Redesigning a nanobody against a yeast TCA17-like protein

The surface this nanobody covered was a patch of β-strand flanked by helices and loops, on a TCA17-like protein from the Saccharomycetaceae. It offered hydrophobic side chains, a few charges and backbone groups available for hydrogen bonding.

The target sequence was: MSLVPCFVSLIDELDKPILIYVPNETENELNDVLKYNVLSNISLDYFESPLITWTSLDTKPLLKSIFQLEGVSVFGMLIKQTGLKIVIGFAQNTLNGGDDELKEIDQIFESVRKIYVRVKCNPLIANGDEISTVESLERKFDELFTSTEVEL

The starting nanobody was: QVQLQESGGGLVQPGGSLRLSCAASGFSLSLLGVGWFRQAPGKEREFVAASTASGGTTNYADSVKGRFTISTDNAKNTVYLQMNSLNSGDTAVYYCAATHDFLSPYPSPEEYDYWGQGTQVTVSS

Structure prediction before any mutation:
Amino acid sequence: MSLVPCFVSLIDELDKPILIYVPNETENELNDVLKYNVLSNISLDYFESPLITWTSLDTKPLLKSIFQLEGVSVFGMLIKQTGLKIVIGFAQNTLNGGDDELKEIDQIFESVRKIYVRVKCNPLIANGDEISTVESLERKFDELFTSTEVEL
Amino acid sequence: QVQLQESGGGLVQPGGSLRLSCAASGFSLSLLGVGWFRQAPGKEREFVAASTASGGTTNYADSVKGRFTISTDNAKNTVYLQMNSLNSGDTAVYYCAATHDFLSPYPSPEEYDYWGQGTQVTVSS
């Protein structure tokens, strides 16, 4: 995977944050992490916007560009069946606007969605334990977005 | 707060050409799917052309294929419709539309979030 997001945010149907994941967070400045939290919170207004259609009769999840602010392009997906919101930001200087790149953004959303479903539906994490869910998500996102070369 | 404003409509003879422009503000067209629709008096709004945000995938109505071309100038935040070989059937009000669903060149007006006010194209014969 060549494109790495600035942040991945998961928000439940009651607009309660589940997780705001920042790849390589220990290497990011505090101001950047705070910015990503603000951007995630701003995105909630767009899910409620009467100008943007997030619900349809189609069962396919709707991936949309939402806004651009402070050098970040922010995208969103609403999972109609559960009300889950996925918000992912990308640094504008890493985006070329090409067709392959937009398709990679779609693939990242699909990967994040699949990870959430696997963690949420795992009986070993069952009963909705919020802490165990968050830790499992963070581990899976680390595997997805951060990689270490394996020395032979 | 996305706003779309069409221009470039007018009166043209059969076989002539026109280029419509649609200037966008409030969001970058590099992240919006765009489309052109038209409506003749007494008819329903008809799909003309659409493009993904990248411009990598386009969709055209059969009645305009080979004659019309959709394109985008991201530096000017403007989408264009180049119309060639015009005939009387092309007479209509042309509408620019944009959607946050940036990966699909939708032919359905229901998929578009923002609309311009329209520009009249008249092909006199």

Nothing was measured in a lab; every structure and every effect came from a computer prediction. Residues are numbered sequentially along each chain, without an antibody numbering scheme. All substitutions were in the binder, and each round began from the best design so far, the current lead.

Round one made two substitutions in CDR3, His100→Gly and Phe102→Tyr. The histidine had rested against target Ile52, Lys64 and Ser65, hydrogen bonding with that serine, while the phenylalanine lay among target Leu63, Lys64, Ser65, Phe75 and Leu102. When both were made, predicted binding went up, and the variant became the current lead.

Gly100 gave up the side-chain contacts but kept a backbone-to-backbone hydrogen bond with target Ser65, and Tyr102 kept most of the old ring's neighbours. Binder Asp101 and Asp113 settled against target Lys64 and Ile52 respectively, and the backbone of binder Ser28 bonded to target Gln68, while binder Leu103 left target Asp106. Glycine may have let the loop sit more comfortably, but neither substitution could be credited alone.

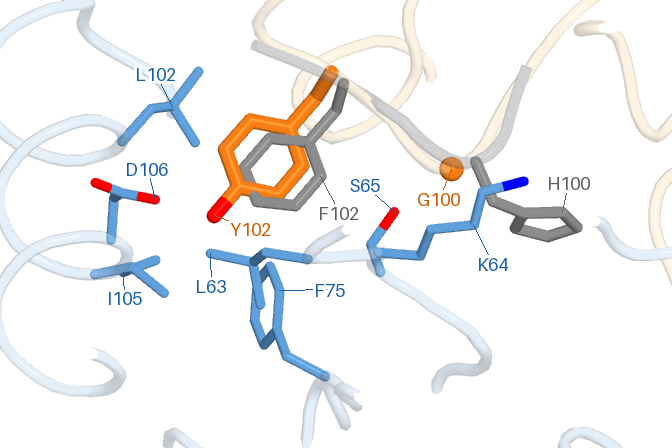
His100→Gly and Phe102→Tyr near target Leu63, Lys64, Ser65, Phe75 and Leu102, with old side chains in gray, new ones in orange and target residues in blue. These views use one predicted model apiece and draw its polar contacts as dashes; the text goes by what most predictions agree on, which may be fewer bonds.

Round two combined Ser30→Asn in CDR1 with Gly100→Tyr and Asp101→Leu. The serine had only grazed target Gly97 and Leu102, the glycine held its bond to target Ser65, and the aspartate leaned on target Lys64. For this trio, predicted binding was far lower, and the lead was kept. No reliable bound arrangement emerged. Crowding beside the strand or removing a negative charge near the lysine might have contributed.

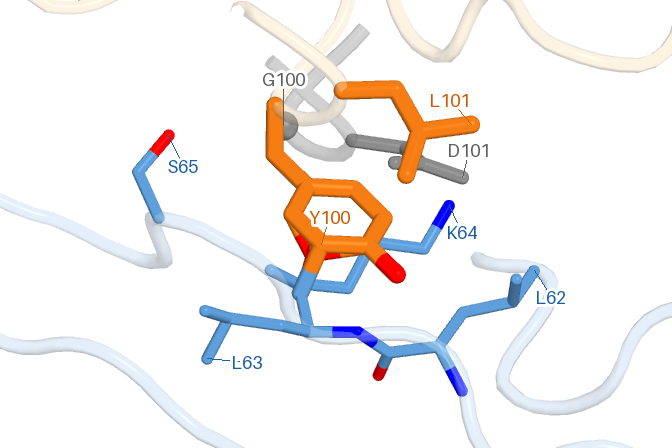
Gly100→Tyr and Asp101→Leu beside target Leu62, Leu63, Lys64 and Ser65.

Round three tried Ser30→Tyr and, in CDR3, Glu111→Trp. Both old residues were peripheral, the serine brushing target Gly97 and Leu102 and the glutamate brushing target Leu57 and Lys64. With these two, modelled binding came out much weaker than for the current lead, which stayed. The binder could not be placed with confidence, and such faint original contacts did little to explain why.

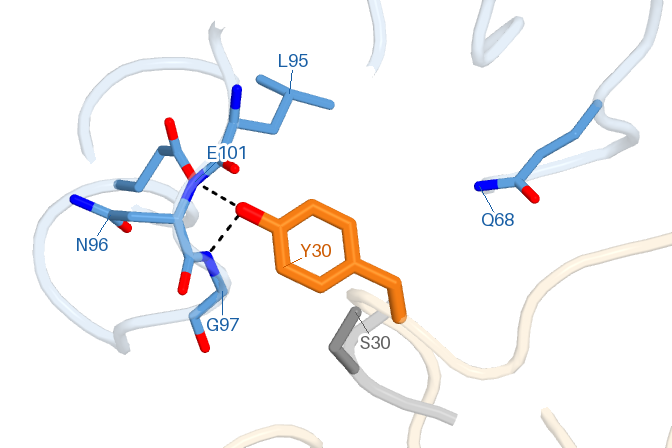
Ser30→Tyr with target Gln68, Leu95, Asn96, Gly97 and Glu101.

Round four made one CDR1 substitution, Leu32→Phe, where the leucine had scarcely reached target Ser65. The variant's computed affinity improved over the current lead, and Phe32 was carried forward.

The new ring lay against target Ser65 and Ile66. Binder Gly26 gained a backbone-to-backbone bond with target Gln68, and binder Tyr114 met target Tyr46 and bonded to the backbone of target Ile66. Meanwhile, binder Phe27 withdrew from target Ser65, Ile66 and Gln68. The larger, flatter side chain probably covered the strand better than leucine had, shifting its neighbours into useful positions.

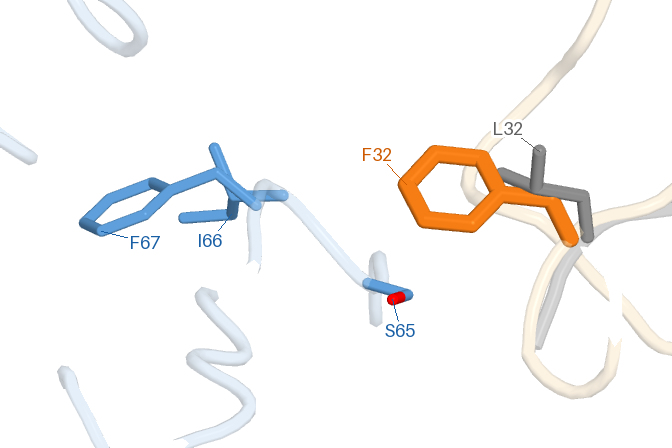
Leu32→Phe beside target Ser65, Ile66 and Phe67.

Round five tested Tyr114→Phe in CDR3, at the residue that now touched target Tyr46 and bonded to the target's Ile66 backbone. When this substitution was made, predicted binding went down, so the tyrosine stayed. Phe114 still met target Tyr46 and also reached Ile52, but the hydrogen bond was gone. Because the two side chains differ only by a hydroxyl, that bond was probably worth more than the added hydrophobic contact.

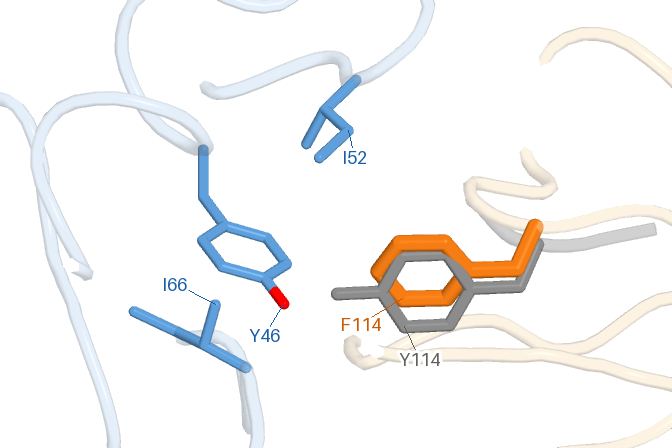
Tyr114→Phe with target Tyr46, Ile52 and Ile66.

Round six paired Leu31→Ala in CDR1 with Ser54→Arg in CDR2. The leucine had nestled against target Phe75 and Leu95 while its backbone bonded to target Ser65, and the serine had hydrogen bonded to target Asp99. For this pair, expected binding was far lower, and neither was kept.

Ala31 retained the backbone bond and target Phe75 but lost Leu95. Arg54 exchanged the Asp99 bond for contacts with target Gly97 and Leu102, a bond to the Gly98 backbone and a salt bridge with Glu101. Binder Tyr102 also slipped off target Ser65. Surface salt bridges compete with water, so these gains may not have repaid the lost hydrophobic burial, though either substitution could have been responsible.

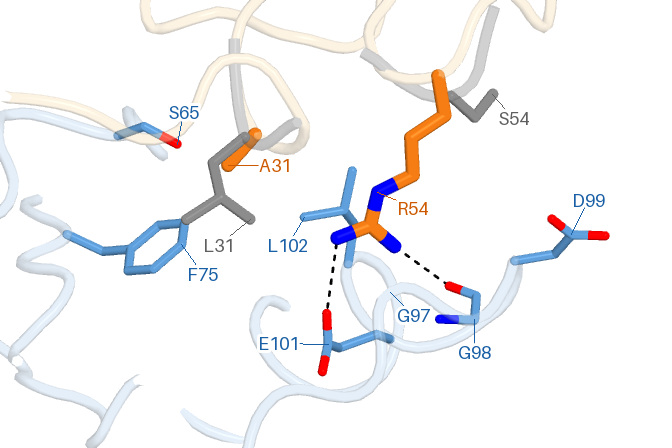
Leu31→Ala and Ser54→Arg with target Ser65, Phe75, Gly97, Asp99, Glu101 and Leu102.

Round seven brought Ser28→Asn in CDR1, with Glu111→Asp and Tyr112→Trp in CDR3. In the lead, these residues made only glancing contact with target Gln68, Lys64 and Leu51, respectively. With all three, predicted binding came out stronger than for the current lead, and all were carried forward. The new side chains touched the same partners just as lightly, and binder Tyr102 lost contact with target Ser65. The contacts did not explain the gain.

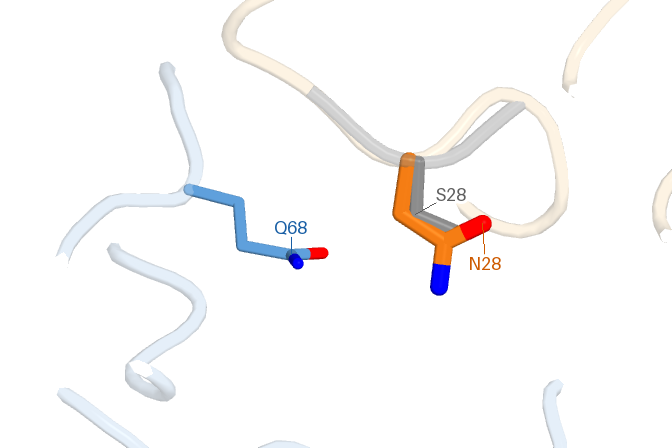
Ser28→Asn beside target Gln68.

Round eight tried Tyr102→Asn. By now the tyrosine sat against target Leu63, Phe75 and Leu102, with hydrogen bonds to target Asp106 and the backbone of target Leu102. The variant's computed affinity declined sharply relative to the current lead, and it was dropped.

Asn102 kept only its packing against target Leu102. New contacts from binder Asn28 to target Gln92 and from binder Tyr114 to target Ile52 did not compensate. A short, polar amide presumably could neither fill the hydrophobic space between strand and helix nor reach the tyrosine's bonding partners.

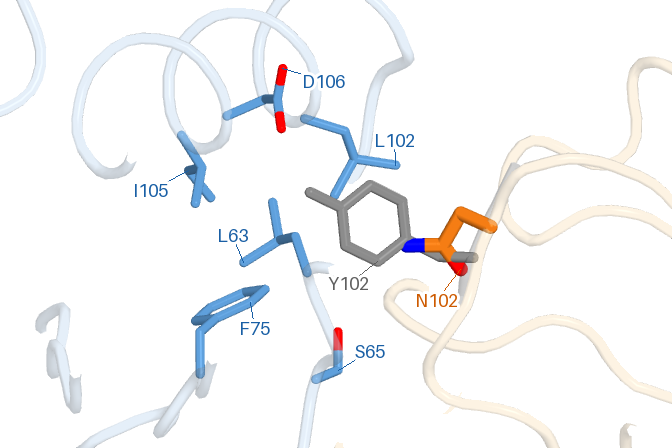
Tyr102→Asn among target Leu63, Ser65, Phe75, Leu102, Ile105 and Asp106.

Round nine combined Phe32→Tyr, Tyr102→Phe and Asp113→Gly. The phenylalanine had covered target Ser65 and Ile66, the tyrosine held the site just described, and the aspartate touched target Ile52 and formed a salt bridge with target Lys64. When these were made, predicted binding went down steeply, leaving the lead unchanged. There was no trustworthy complex to inspect. Adding a hydroxyl at position 32, removing one at 102 and deleting the charge at 113 were all plausible costs.

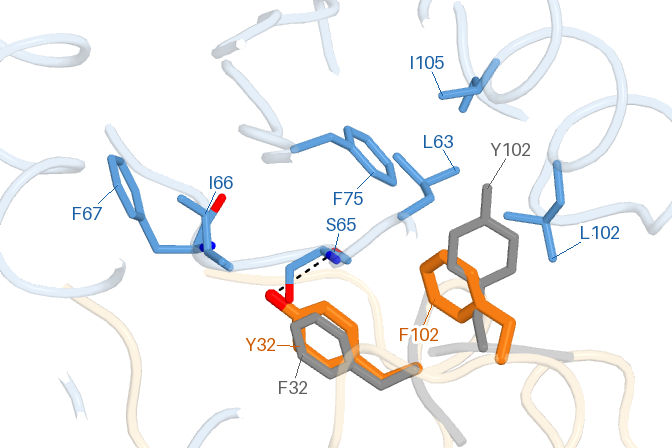
Phe32→Tyr and Tyr102→Phe with target Leu63, Ser65, Ile66, Phe67, Phe75 and Leu102.

Round ten made Phe27→Asp and Tyr114→Lys. The CDR1 phenylalanine had rested on target Phe67, and the tyrosine engaged target Tyr46 and the Ile66 backbone. For these substitutions, modelled binding was much lower, and both were discarded. The binder's position became uncertain. Charged groups are costly to strip of water, so they were probably poor replacements for rings that lay against aromatic partners.

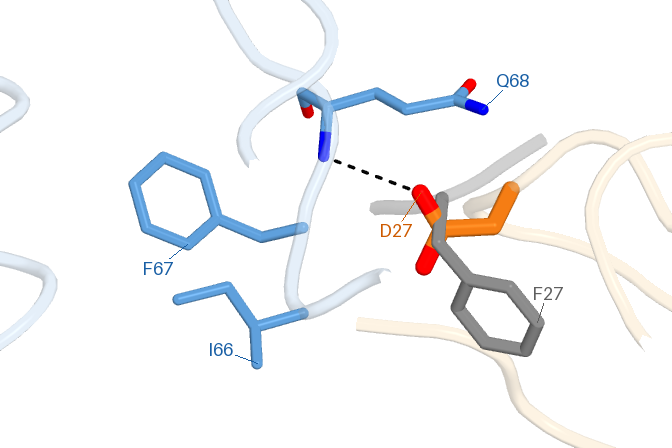
Phe27→Asp beside target Ile66, Phe67 and Gln68.

Round eleven joined Phe32→Ala with Gly100→Ser. Both old residues met target Ser65, the glycine through its backbone and the phenylalanine through a ring that also covered target Ile66. With this pair, predicted binding came out far weaker than for the current lead, which stood. No convincing complex formed in the model. Alanine may have left a gap over the strand, or serine may have disturbed the CDR3 backbone.

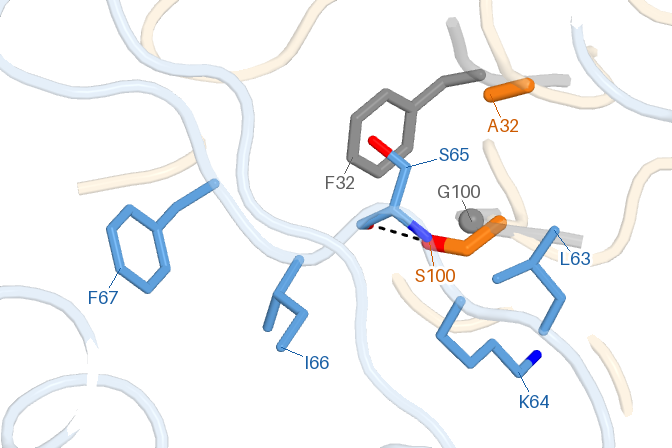
Phe32→Ala and Gly100→Ser along target Leu63 through Phe67.

Round twelve tested Ser108→Asp, at a CDR3 position with no lasting target contact. The variant's computed affinity declined relative to the current lead, so serine remained. The aspartate found no steady partner either, although binder Asn28 gained a hydrogen bond to target Gln92 and binder Tyr114 reached target Ile52. These contacts left the decline unexplained.

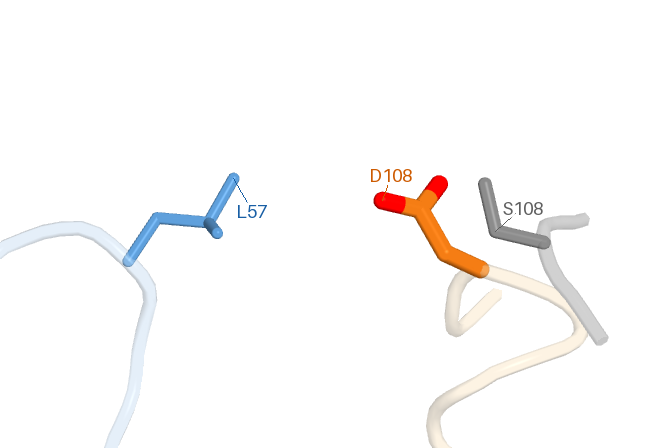
Ser108→Asp shown with target Leu57.

Round thirteen made Phe32→Arg, replacing the ring over target Ser65 and Ile66. When it was made, predicted binding went far down, and phenylalanine was retained. The variant had no dependable placement on the target. Here position 32 was isolated, and the likely reading was that a flexible, charged side chain did not suit a site that had accepted leucine and preferred phenylalanine.

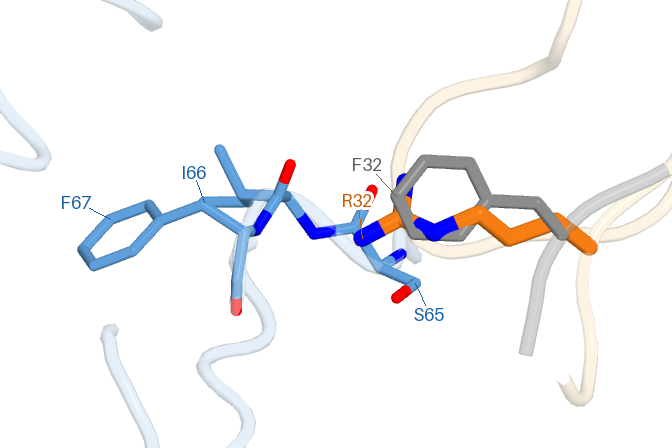
Phe32→Arg, laid onto the earlier design's pose, with target Ser65, Ile66 and Phe67.

Round fourteen combined Gly26→His, Phe32→Trp and Gly100→Ala. The glycines had made backbone-to-backbone bonds with target Gln68 and Ser65, respectively, and the phenylalanine covered target Ser65 and Ile66. For this set, expected binding was much lower, and the lead held. The model settled on no clear binding mode. Each substitution added bulk along the same strand, so crowding was plausible, though its source could not be assigned.

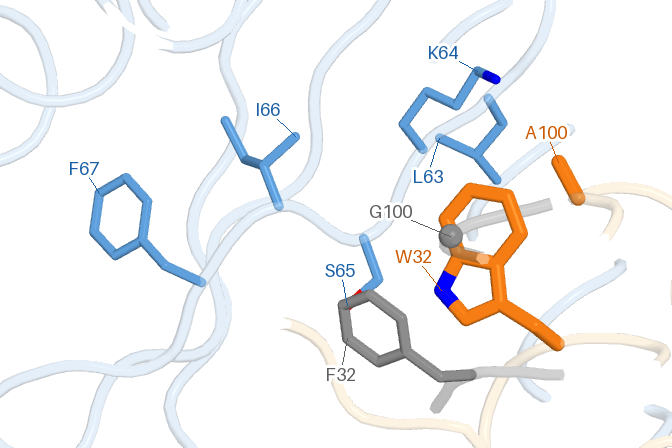
Phe32→Trp and Gly100→Ala along target Leu63 through Phe67.

Round fifteen tried Gly100→Asn alone, at the backbone link to target Ser65. With it, predicted binding came out far weaker than for the current lead, and glycine stayed. The complex was too uncertain to read contacts from. Size alone was an incomplete explanation, since histidine had made the same backbone bond in the starting design. Perhaps the loop, with its later substitutions, had come to rely on glycine's compactness or unusual backbone angles.

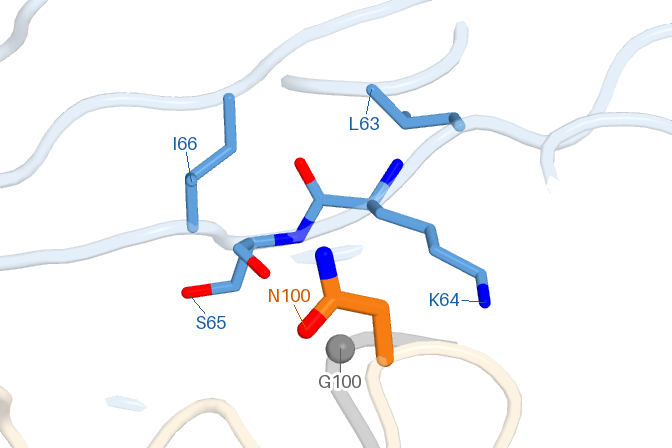
Gly100→Asn, laid onto the earlier design's pose, with target Leu63, Lys64, Ser65 and Ile66.

Round sixteen made Asp101→Tyr, Asp111→Ala and Asp113→Gly. The first aspartate had skimmed target Leu62, Leu63 and Lys64, the second just reached that lysine, and the third formed a salt bridge with it while touching target Ile52. The variant's computed affinity declined greatly relative to the current lead, and it was set aside. No credible bound structure was found. Removing three negative charges around one lysine was a likely cause, although a change in loop shape was also possible.

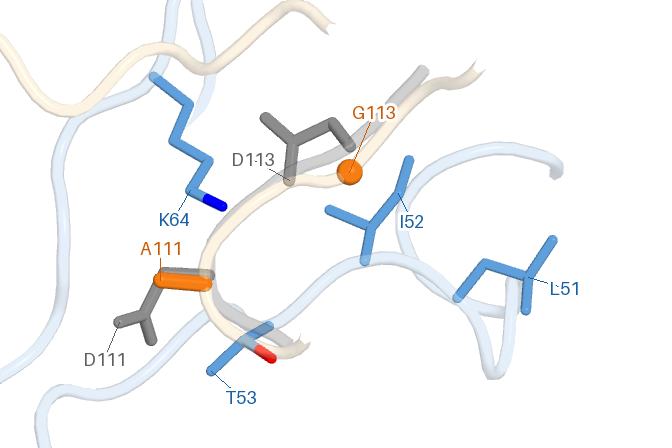
Asp111→Ala and Asp113→Gly, laid onto the earlier design's pose, with target Leu51, Ile52, Thr53 and Lys64.

The best design overall was the lead from round seven, carrying Ser28→Asn, Leu32→Phe, His100→Gly, Phe102→Tyr, Glu111→Asp and Tyr112→Trp. Its predicted binding was far better than that of the starting nanobody, and its interface was modelled with confidence.

Its sequence was: QVQLQESGGGLVQPGGSLRLSCAASGFNLSLFGVGWFRQAPGKEREFVAASTASGGTTNYADSVKGRFTISTDNAKNTVYLQMNSLNSGDTAVYYCAATGDYLSPYPSPEDWDYWGQGTQVTVSS

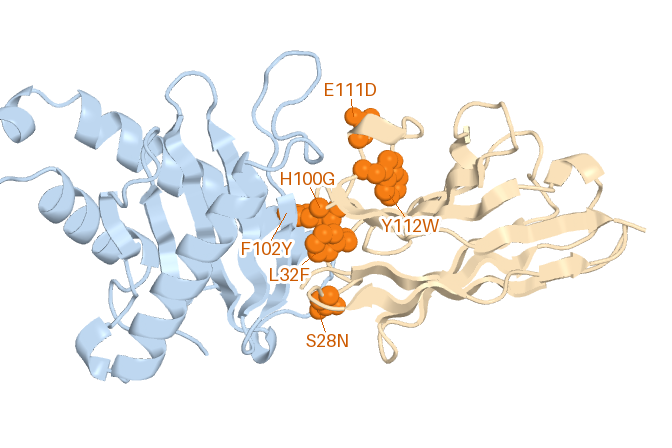
The whole final complex, with the target in pale blue, the binder in pale orange and side chains that differ from the start as orange spheres.

So what did this target want? The predictions favored a binder that hydrogen bonded along the target strand from Ser65 to Gln68, using the backbones of binder Gly26, Leu31 and Gly100 and the hydroxyl of binder Tyr114. Single substitutions gave the clearest support to four binder residues: phenylalanine at 32 to cover the strand, glycine at 100 beside it, tyrosine at 102 to span the hydrophobic space toward the helix, and tyrosine at 114 to combine ring packing with a hydrogen bond.

Other features were changed only in combination, so the case for them was less direct. These were an aromatic ring at binder 27 against target Phe67, leucine at binder 31 against target Phe75, serine at binder 54 bonding to target Asp99, and an acid at binder 113 facing target Lys64. The predictions argued against putting charges in place of the contacting rings, shrinking those rings, adding side chains to the glycines along the strand, and stripping the negative charge from around the target's lysine.